Designing a nanobody against the lactose phosphotransferase system repressor

The site considered here, on the lactose phosphotransferase system repressor from Actinomycetes, poses a problem of mixed chemistry. Nonpolar side chains lie among charged residues and exposed backbone, so a binder must cover the former while compensating the polar groups for the water it displaces. All structures and binding outcomes below are computed, and none has been measured.

The target sequence, which may be one domain of the protein: MLPVERHEAIVEAVGTAQAISTDELVRRLGVSAETVRRDLAYLEERGALRRVHGGAAAVADHRPIEPSYSERTMIRHQAKAQLARVAAGLLENGQTVIIDIGTTAVAVAQAIPRAFTGTVITPSLPVAVELADRPGIELLLAGGRVRAGDLACSNAHTKAFFTDVYADIALLGSGGVDAAAGLTDFHLDEIDVRRTIIANSARSYILADSSKLGQVAPYRVCDLSAVNGLITDQNTDPAVAAALEETGGVVMPARPASA

The starting nanobody: QVQLVESGGALVQPGGSLRLSCAASGFTFSKLFMRWYRQAPGKEREWVAGINNGRGVTSYEDSVEGRFTISRDDARNTVYLQMNSLKPEDTAVYYCAAILHRGGSNRERYWGQGTQVTVSS

Co-folded model of the target and the binder:
């Protein structure tokens, strides 16, 4: 079990039980008590839980913690691949497509059918690397200052680039998708760019696995009415689905890679 | 061929308001991305605001955000720019632009004739 998967399991177990012992985590995870103690120290340092005598307890503040880019690459890898296949299925030859930033955006780039021909525009270095040598794709990389977190450009130059770009379809990530708060995320500069992308795209779809549904990150991107659909895994949030469908948007659940 | 006609430019005092209109013809208006640009004397034409063709999502240049509002009326084939809290720096010829996206990397952009806005005490 990868460390990020183990950490996710610990946070979920603590959240569900409100308090859980080290011994119970050892039994559930099949790892040493030393490994559990190290994990609890790591997670407490990041505010994901509170250490107590002999275990861990839930924190009163349930604000989501953004893992590092490396950690996010591994988190929910199969779910991201499923979302990416649905998103890639929306593409038609000859389109201009914007692919946003983050590890889910890289999965989308990897899922683009080899037969696809068109233009892809992205502010993401990893997305650009995935597509740079693809026959049939004209790749445009939006420049600016690179932020190490998502390895993507997000400053005023990046926003300016997208003000003159028009797309048939934009495929976007989100830090949170909530019925009332809408789309939210962690970084103001990225939000500015994302708003510009949505305004210059005929259709926009959000890729968010179920861990993002019902979550509210610190900064608002837009209302759900601004986008055409949500691509998510099999476990949708009924409130989010109802709110999106009320404005004519669609919820597109992903299917497992094999049955 | 898209034809665009702007109106509403005037001389106003600082702090005043104006509403610009742009009537479009010659294409299905609901399929057009609509934008406002402006050009001050001796400067390059710059983007001010935009509105997409589907969900009516708006975007603004930083210096006008919170003061200017772009809107569209698809039934009347018209885009508007409501300009509030006008400053002398807003003095320019304002141009309506329509973007016809036909696929690929090339776009057709159509311009109106422009309307003069002057902010002066």
């Amino acid at each position: 079990m990868l460390p990020v998967e183990r950490h996710e399991a610990i946070v979920e177990a603590v959240g569900t039980a409100q308090a859980i012992s080290t011994d119970e985590l050892v039994r559930r995870l099949g790892v040493s008590a030393e490994t559990v103690r190290r994990d609890l120290a790591y997670l407490e340092e990041r505010g994901a839980l509170r250490r107590v005598h002999g275990g861990a307890a839930a924190v009163a503040d349930h604000r989501p913690i953004e893992p590092s880019y490396s950690e996010r690459t591994m988190i929910r890898h199969q779910a991201k691949a499923q979302l990416a296949r649905v998103a890639a299925g929306l593409l038609e030859n000859g389109q201009t497509v914007i692919i946003d930033i983050g590890t889910t955006a890289v999965a989308v780039a990897q899922a683009i059918p080899r037969a696809f021909t068109g233009t892809v525009i992205t502010p993401s270095l990893p997305v650009a690397v995935e597509l740079a040598d693809r026959p049939g794709i004209e790749l445009l990389l939006a420049g600016g200052r690179v932020r190490a977190g998502d390895l993507a450009c997000s400053n005023a130059h990046t926003k300016a680039f997208f003000t003159d770009v028009y797309a048939d379809i934009a495929l976007l990530g989100s830090g949170g998708v909530d019925a009332a708060a809408g789309l939210t995320d962690f970084h103001l500069d990225e939000i500015d760019v994302r708003r510009t992308i949505i305004a210059n795209s005929a259709r926009s779809y959000i890729l968010a696995d179920s861990s993002k549904l019902g979550q509210v990150a610190p900064y608002r991107v837009c209302d759900l009415s601004a986008v055409n659909g949500l691509i998510t895994d099999q476990n949708t949030d009924p409130a989010v689905a109802a709110a999106l469908e009320e404005t004519g948007g669609v919820v597109m659940p992903a299917r497992p890679a094999s049955a | 061929q898209v034809q665009l006609v702007e109106s509403g430019g005037a001389l106003v005092q600082p702090g005043g308001s104006l509403r610009l209109s742009c009537a479009a013809s010659g294409f299905t208006f609901s399929k057009l991305f609509m934008r406002w640009y402006r050009q001050a004397p001796g400067k390059e034409r710059e983007w001010v605001a935009g509105i997409n063709n589907g969900r009516g999502v708006t975007s603004y240049e930083d210096s006008v955000e919170g003061r200017f509002t772009i809107s569209r009326d698809d039934a009347r084939n018209t885009v508007y720019l409501q300009m509030n809290s006008l400053k002398p720096e807003d003095t320019a010829v304002y141009y309506c632009a329509a973007i016809l996206h036909r696929g690929g990397s090339n776009r057709e952009r159509y311009w109106g004739q422009g309307t003069q806005v002057t902010v002066s005490s």

Residues are numbered sequentially along each chain, not by an antibody convention. Each trial mutates the baseline, the best-ranked design up to that point, and a variant is carried forward only if it ranks better.

1. N52S, in CDR2, gives a predicted loss. The binder's Asn52 hydrogen-bonds to the backbone of target Ile198 and Ser201 and rests against Ala199. With serine there is no reliably modelled complex. The shorter side chain probably cannot span the backbone groups that the amide reaches.

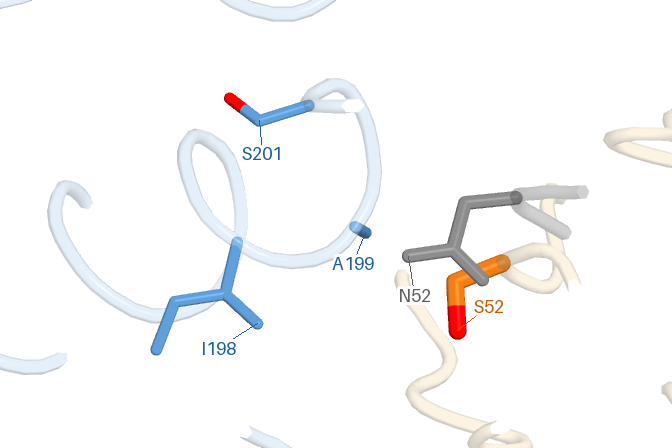
N52S is shown near target Ile198, Ala199 and Ser201, with the old side chain gray, the new one orange and the target residues blue. Only one of the repeated predictions is pictured each time, with dashes for its possible hydrogen bonds; some don't hold up in repeat predictions, and the text doesn't count them.

2. N52F with R55N ranks worse. Besides removing the Asn52 amide, this trial replaces binder Arg55, which hydrogen-bonds to the backbone of target Ser225, Thr247 and Gly248. Phenylalanine's ring cannot make the amide's bonds, and asparagine lacks arginine's reach. Either could explain why the variant has no dependable pose.

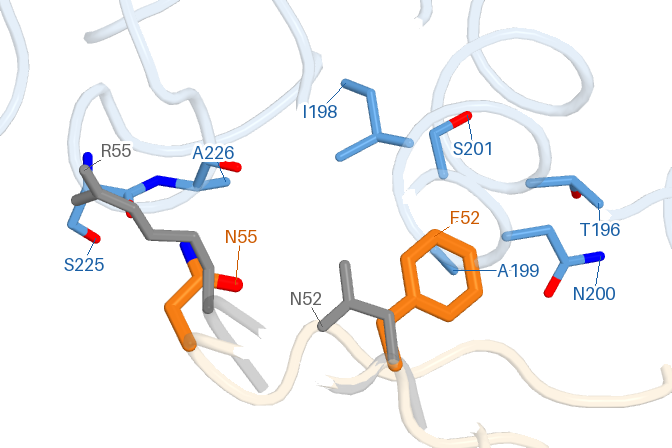
N52F and R55N are laid onto the baseline pose, near target Ile198, Ala199, Ser201, Ser225 and Ala226.

3. For N53F with I99V, the predicted effect is negative. Binder Asn53 only grazes target Ala202, while Ile99, in CDR3, lies against target Tyr166. The variant's placement is uncertain. Valine may cover less of the tyrosine ring, or phenylalanine may crowd CDR2, but the trial cannot separate these possibilities.

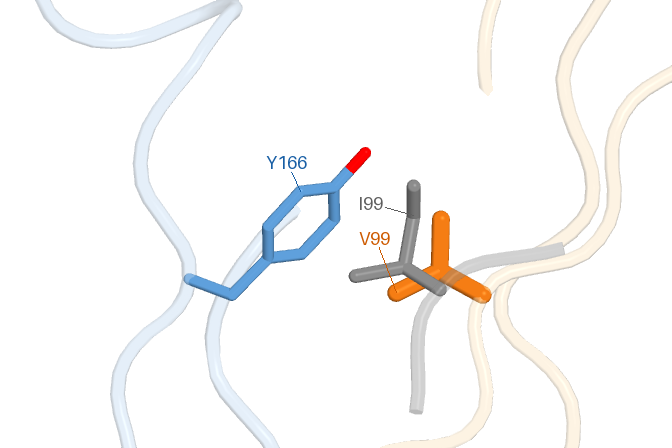
I99V is shown beside target Tyr166.

4. N52F alone also ranks worse. The binder gives up the amide that bonds to target Ile198 and Ser201, and no clear binding geometry emerges. This mutation is therefore unfavorable even without R55N. Since both a smaller polar residue and a larger aromatic one lose, the position seems to need asparagine's particular shape and hydrogen bonding.

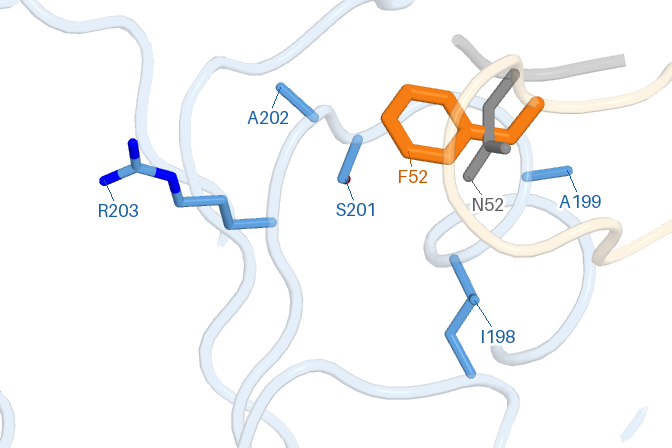
N52F is shown near target Ile198, Ala199, Ser201, Ala202 and Arg203.

5. R35H with I99L brings a predicted gain. Binder Arg35, in CDR1, touches target Tyr166 and hydrogen-bonds to it. His35 keeps both interactions and adds a hydrogen bond to target Asn200, while binder Leu99 meets Tyr166 as isoleucine does. The compact imidazole plausibly fits well between the tyrosine and the asparagine, although this trial isolates neither mutation. Both enter the baseline.

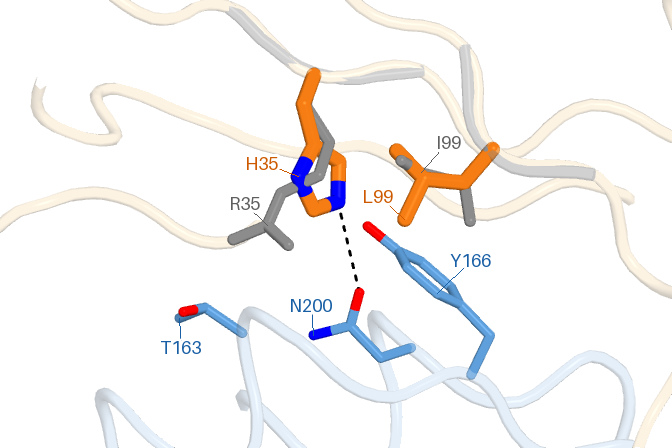
R35H and I99L are shown near target Thr163, Tyr166 and Asn200, with the old binder laid onto the new pose.

6. F33G with R109L produces a large predicted loss. The ring of binder Phe33 sits against target Tyr166, Asn200, Ser201 and Ala202, and binder Arg109 forms a salt bridge with target Asp164. Glycine removes the ring and leucine removes the charge. The variant cannot be placed with confidence, and either removal may contribute.

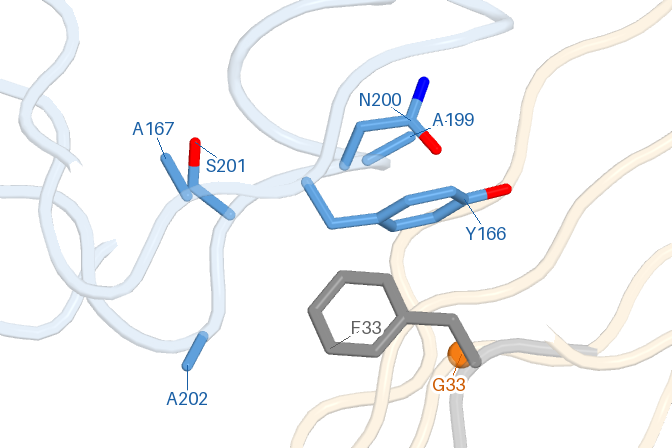
F33G is laid onto the baseline pose, near target Tyr166, Asn200, Ser201 and Ala202.

7. H35T ranks far worse. Binder His35 links target Tyr166 and Asn200, whereas the threonine variant yields no trustworthy complex. Threonine can also form hydrogen bonds, but it is probably too short to reach the tyrosine as histidine and arginine do.

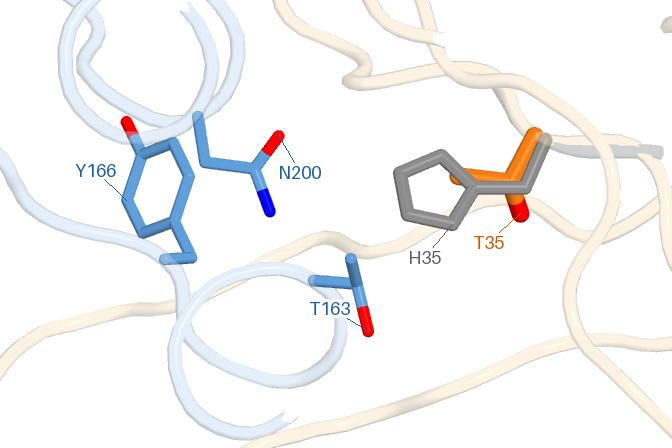
H35T is shown with target Thr163, Tyr166 and Asn200.

8. The predicted effect of V57A with S105L is strongly positive. Binder Val57 contacts target Ile198, Ala199 and Ala226, and alanine keeps Ile198 and Ala199. In CDR3, position 105 trades a hydrogen bond to target Glu138 for nonpolar contact with Thr119 and Leu140, on the target's strands. Elsewhere, binder Glu65 gains a salt bridge to target Arg195, and binder Trp47 and Arg55 settle against target Lys159 and Asn228, respectively. Alanine may let CDR2 sit closer while leucine buries more surface, but their shares are unknown. The baseline takes both mutations.

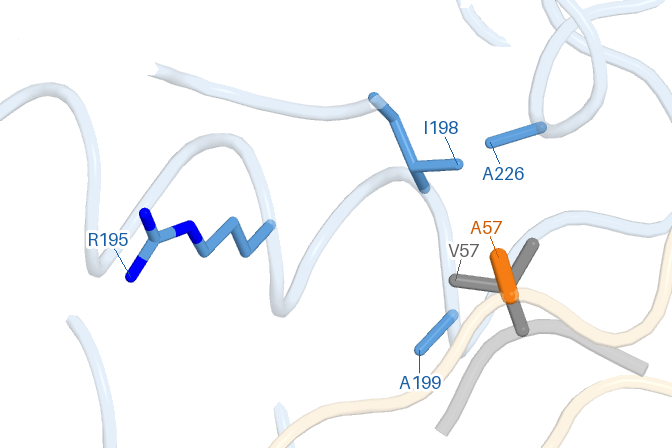
V57A is shown near target Arg195, Ile198, Ala199 and Ala226.

9. A57M gives a large predicted loss. Methionine retains alanine's contacts with target Ile198 and Ala199 and extends to Arg195 and Cys222. However, binder Asn52 loses its bond to the backbone of target Ser201, and binder Arg55 parts from target Asn228. Binder Tyr37 gains a hydrogen bond to target Asp164, but binder Glu65 approaches the like-charged target Glu45. The long side chain appears to shift the binder, so that added local contact costs interactions elsewhere.

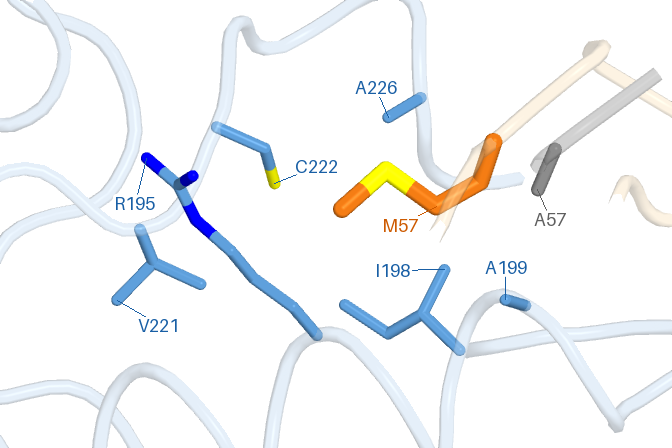
A57M is shown among target Arg195, Ile198, Ala199, Val221, Cys222 and Ala226.

10. N52F, made on the present baseline, ranks far worse. Here binder Asn52 has a backbone-to-backbone hydrogen bond with target Ala199, in addition to its bonds to Ile198 and Ser201. Phenylalanine again leaves the pose unresolved. The mutations acquired since trial 4 evidently do not make the amide dispensable.

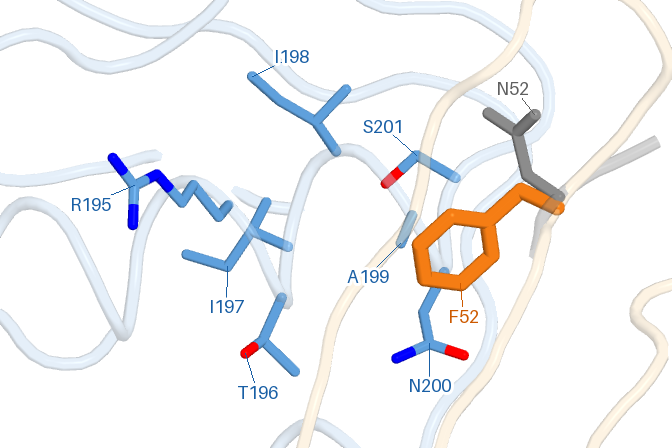
N52F is laid onto the baseline pose, beside the target segment from Arg195 to Ser201.

11. F33R with T58Y has a strongly negative predicted effect. Binder Phe33 nestles between target Tyr166 and the stretch from Asn200 to Ala202, while binder Thr58 merely brushes target Arg195 and Ala199. No convincing complex is modelled. Burying a charge in place of the ring is a likely cost, though the bulky tyrosine may also interfere.

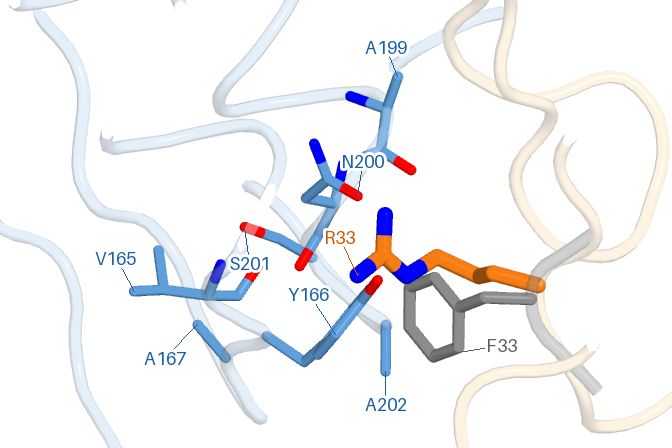
F33R is laid onto the baseline pose, near target Tyr166, Asn200, Ser201 and Ala202.

12. L99I, which restores the starting residue, ranks better and joins the baseline. Both isomers lie against target Tyr166, and binder Trp47 loses its contact with target Lys159, so the contacts do not explain the predicted gain. Isoleucine's branching may simply suit the space. The result also suggests that R35H supplies the benefit in trial 5, although the surrounding sequence now differs.

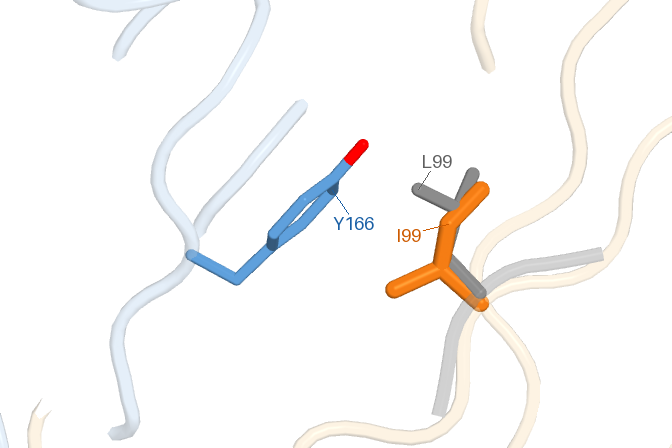
L99I is shown beside target Tyr166.

13. With R55G, the predicted loss is large. In this baseline, binder Arg55 hydrogen-bonds to the backbone of target Ser225, Val227 and Thr247 and to the Thr247 side chain, and it lies along Ala226, Val227 and Asn228. Glycine makes no lasting contact. Binder Asn52 also loses its bond to target Ile198, although binder Ala57 picks up contact with target Ala199. The arginine probably anchors CDR2 and helps position its neighbors.

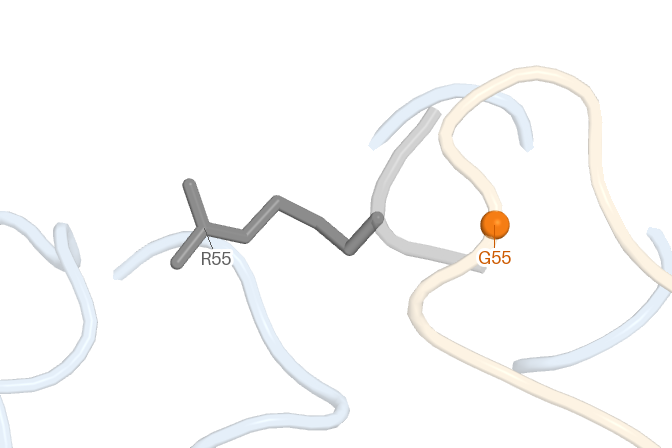
R55G is shown with the old binder laid onto the new pose and no target residue near enough to be drawn.

14. A57V with G104N ranks far worse. Valine extends the contact at binder position 57 from target Ile198 to Ala199 and Ala226. Binder Asn104 keeps glycine's backbone bond to target Thr96 and adds hydrogen bonds to Gly94 and Thr119. Against this, binder Asn52 loses its backbone bond to target Ala199, and binder Tyr60 its backbone bond to target Lys159, though binder Asp62 escapes the like-charged target Asp192. The disturbance of Asn52 recalls trial 9 and points to bulk at position 57, but replacing glycine could also strain CDR3.

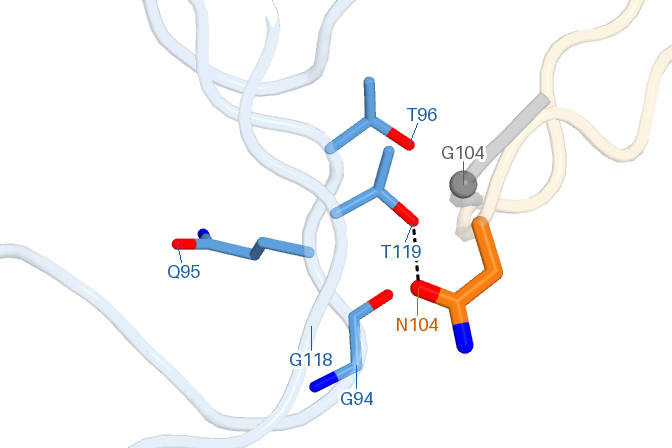
G104N is shown near target Gly94, Thr96 and Thr119, with the old binder laid onto the new pose.

The best design of the series is the baseline set in trial 12. It differs from the start by R35H, V57A and S105L, ranks far better, and has a confidently predicted interface.

Its sequence: QVQLVESGGALVQPGGSLRLSCAASGFTFSKLFMHWYRQAPGKEREWVAGINNGRGATSYEDSVEGRFTISRDDARNTVYLQMNSLKPEDTAVYYCAAILHRGGLNRERYWGQGTQVTVSS

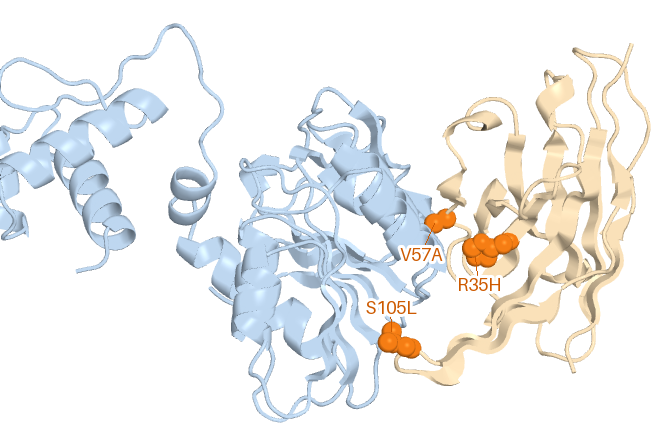
The whole final complex is shown with the target pale blue, the binder pale orange and the side chains changed by R35H, V57A and S105L as orange spheres.

The predictions favor a binder that surrounds target Tyr166 and satisfies the exposed backbone nearby. Around the tyrosine, the favored binder residues are aromatic Phe33, hydrogen-bonding His35 and branched, nonpolar Ile99, supported by His101 and Arg107. In CDR2, the amide of Asn52 and the long guanidinium-tipped side chain of Arg55 engage the target's backbone. Single mutations give direct evidence for the choices at positions 35, 52, 55 and 99, whereas Phe33 is tested only in pairs.

A small residue at binder position 57 and a nonpolar one at 105, facing target Leu140, are favored together. Binder Asp62, Glu65 and Arg109 form modelled salt bridges with target Lys159, Arg195 and Asp164, respectively, though none is tested alone. The predictions argue against replacing Asn52, shortening His35 or Arg55, enlarging Ala57 and, less certainly, removing the Phe33 ring. Extra contact is not expected to help when it comes at the expense of the hydrogen bonds that hold CDR2 to the target's backbone.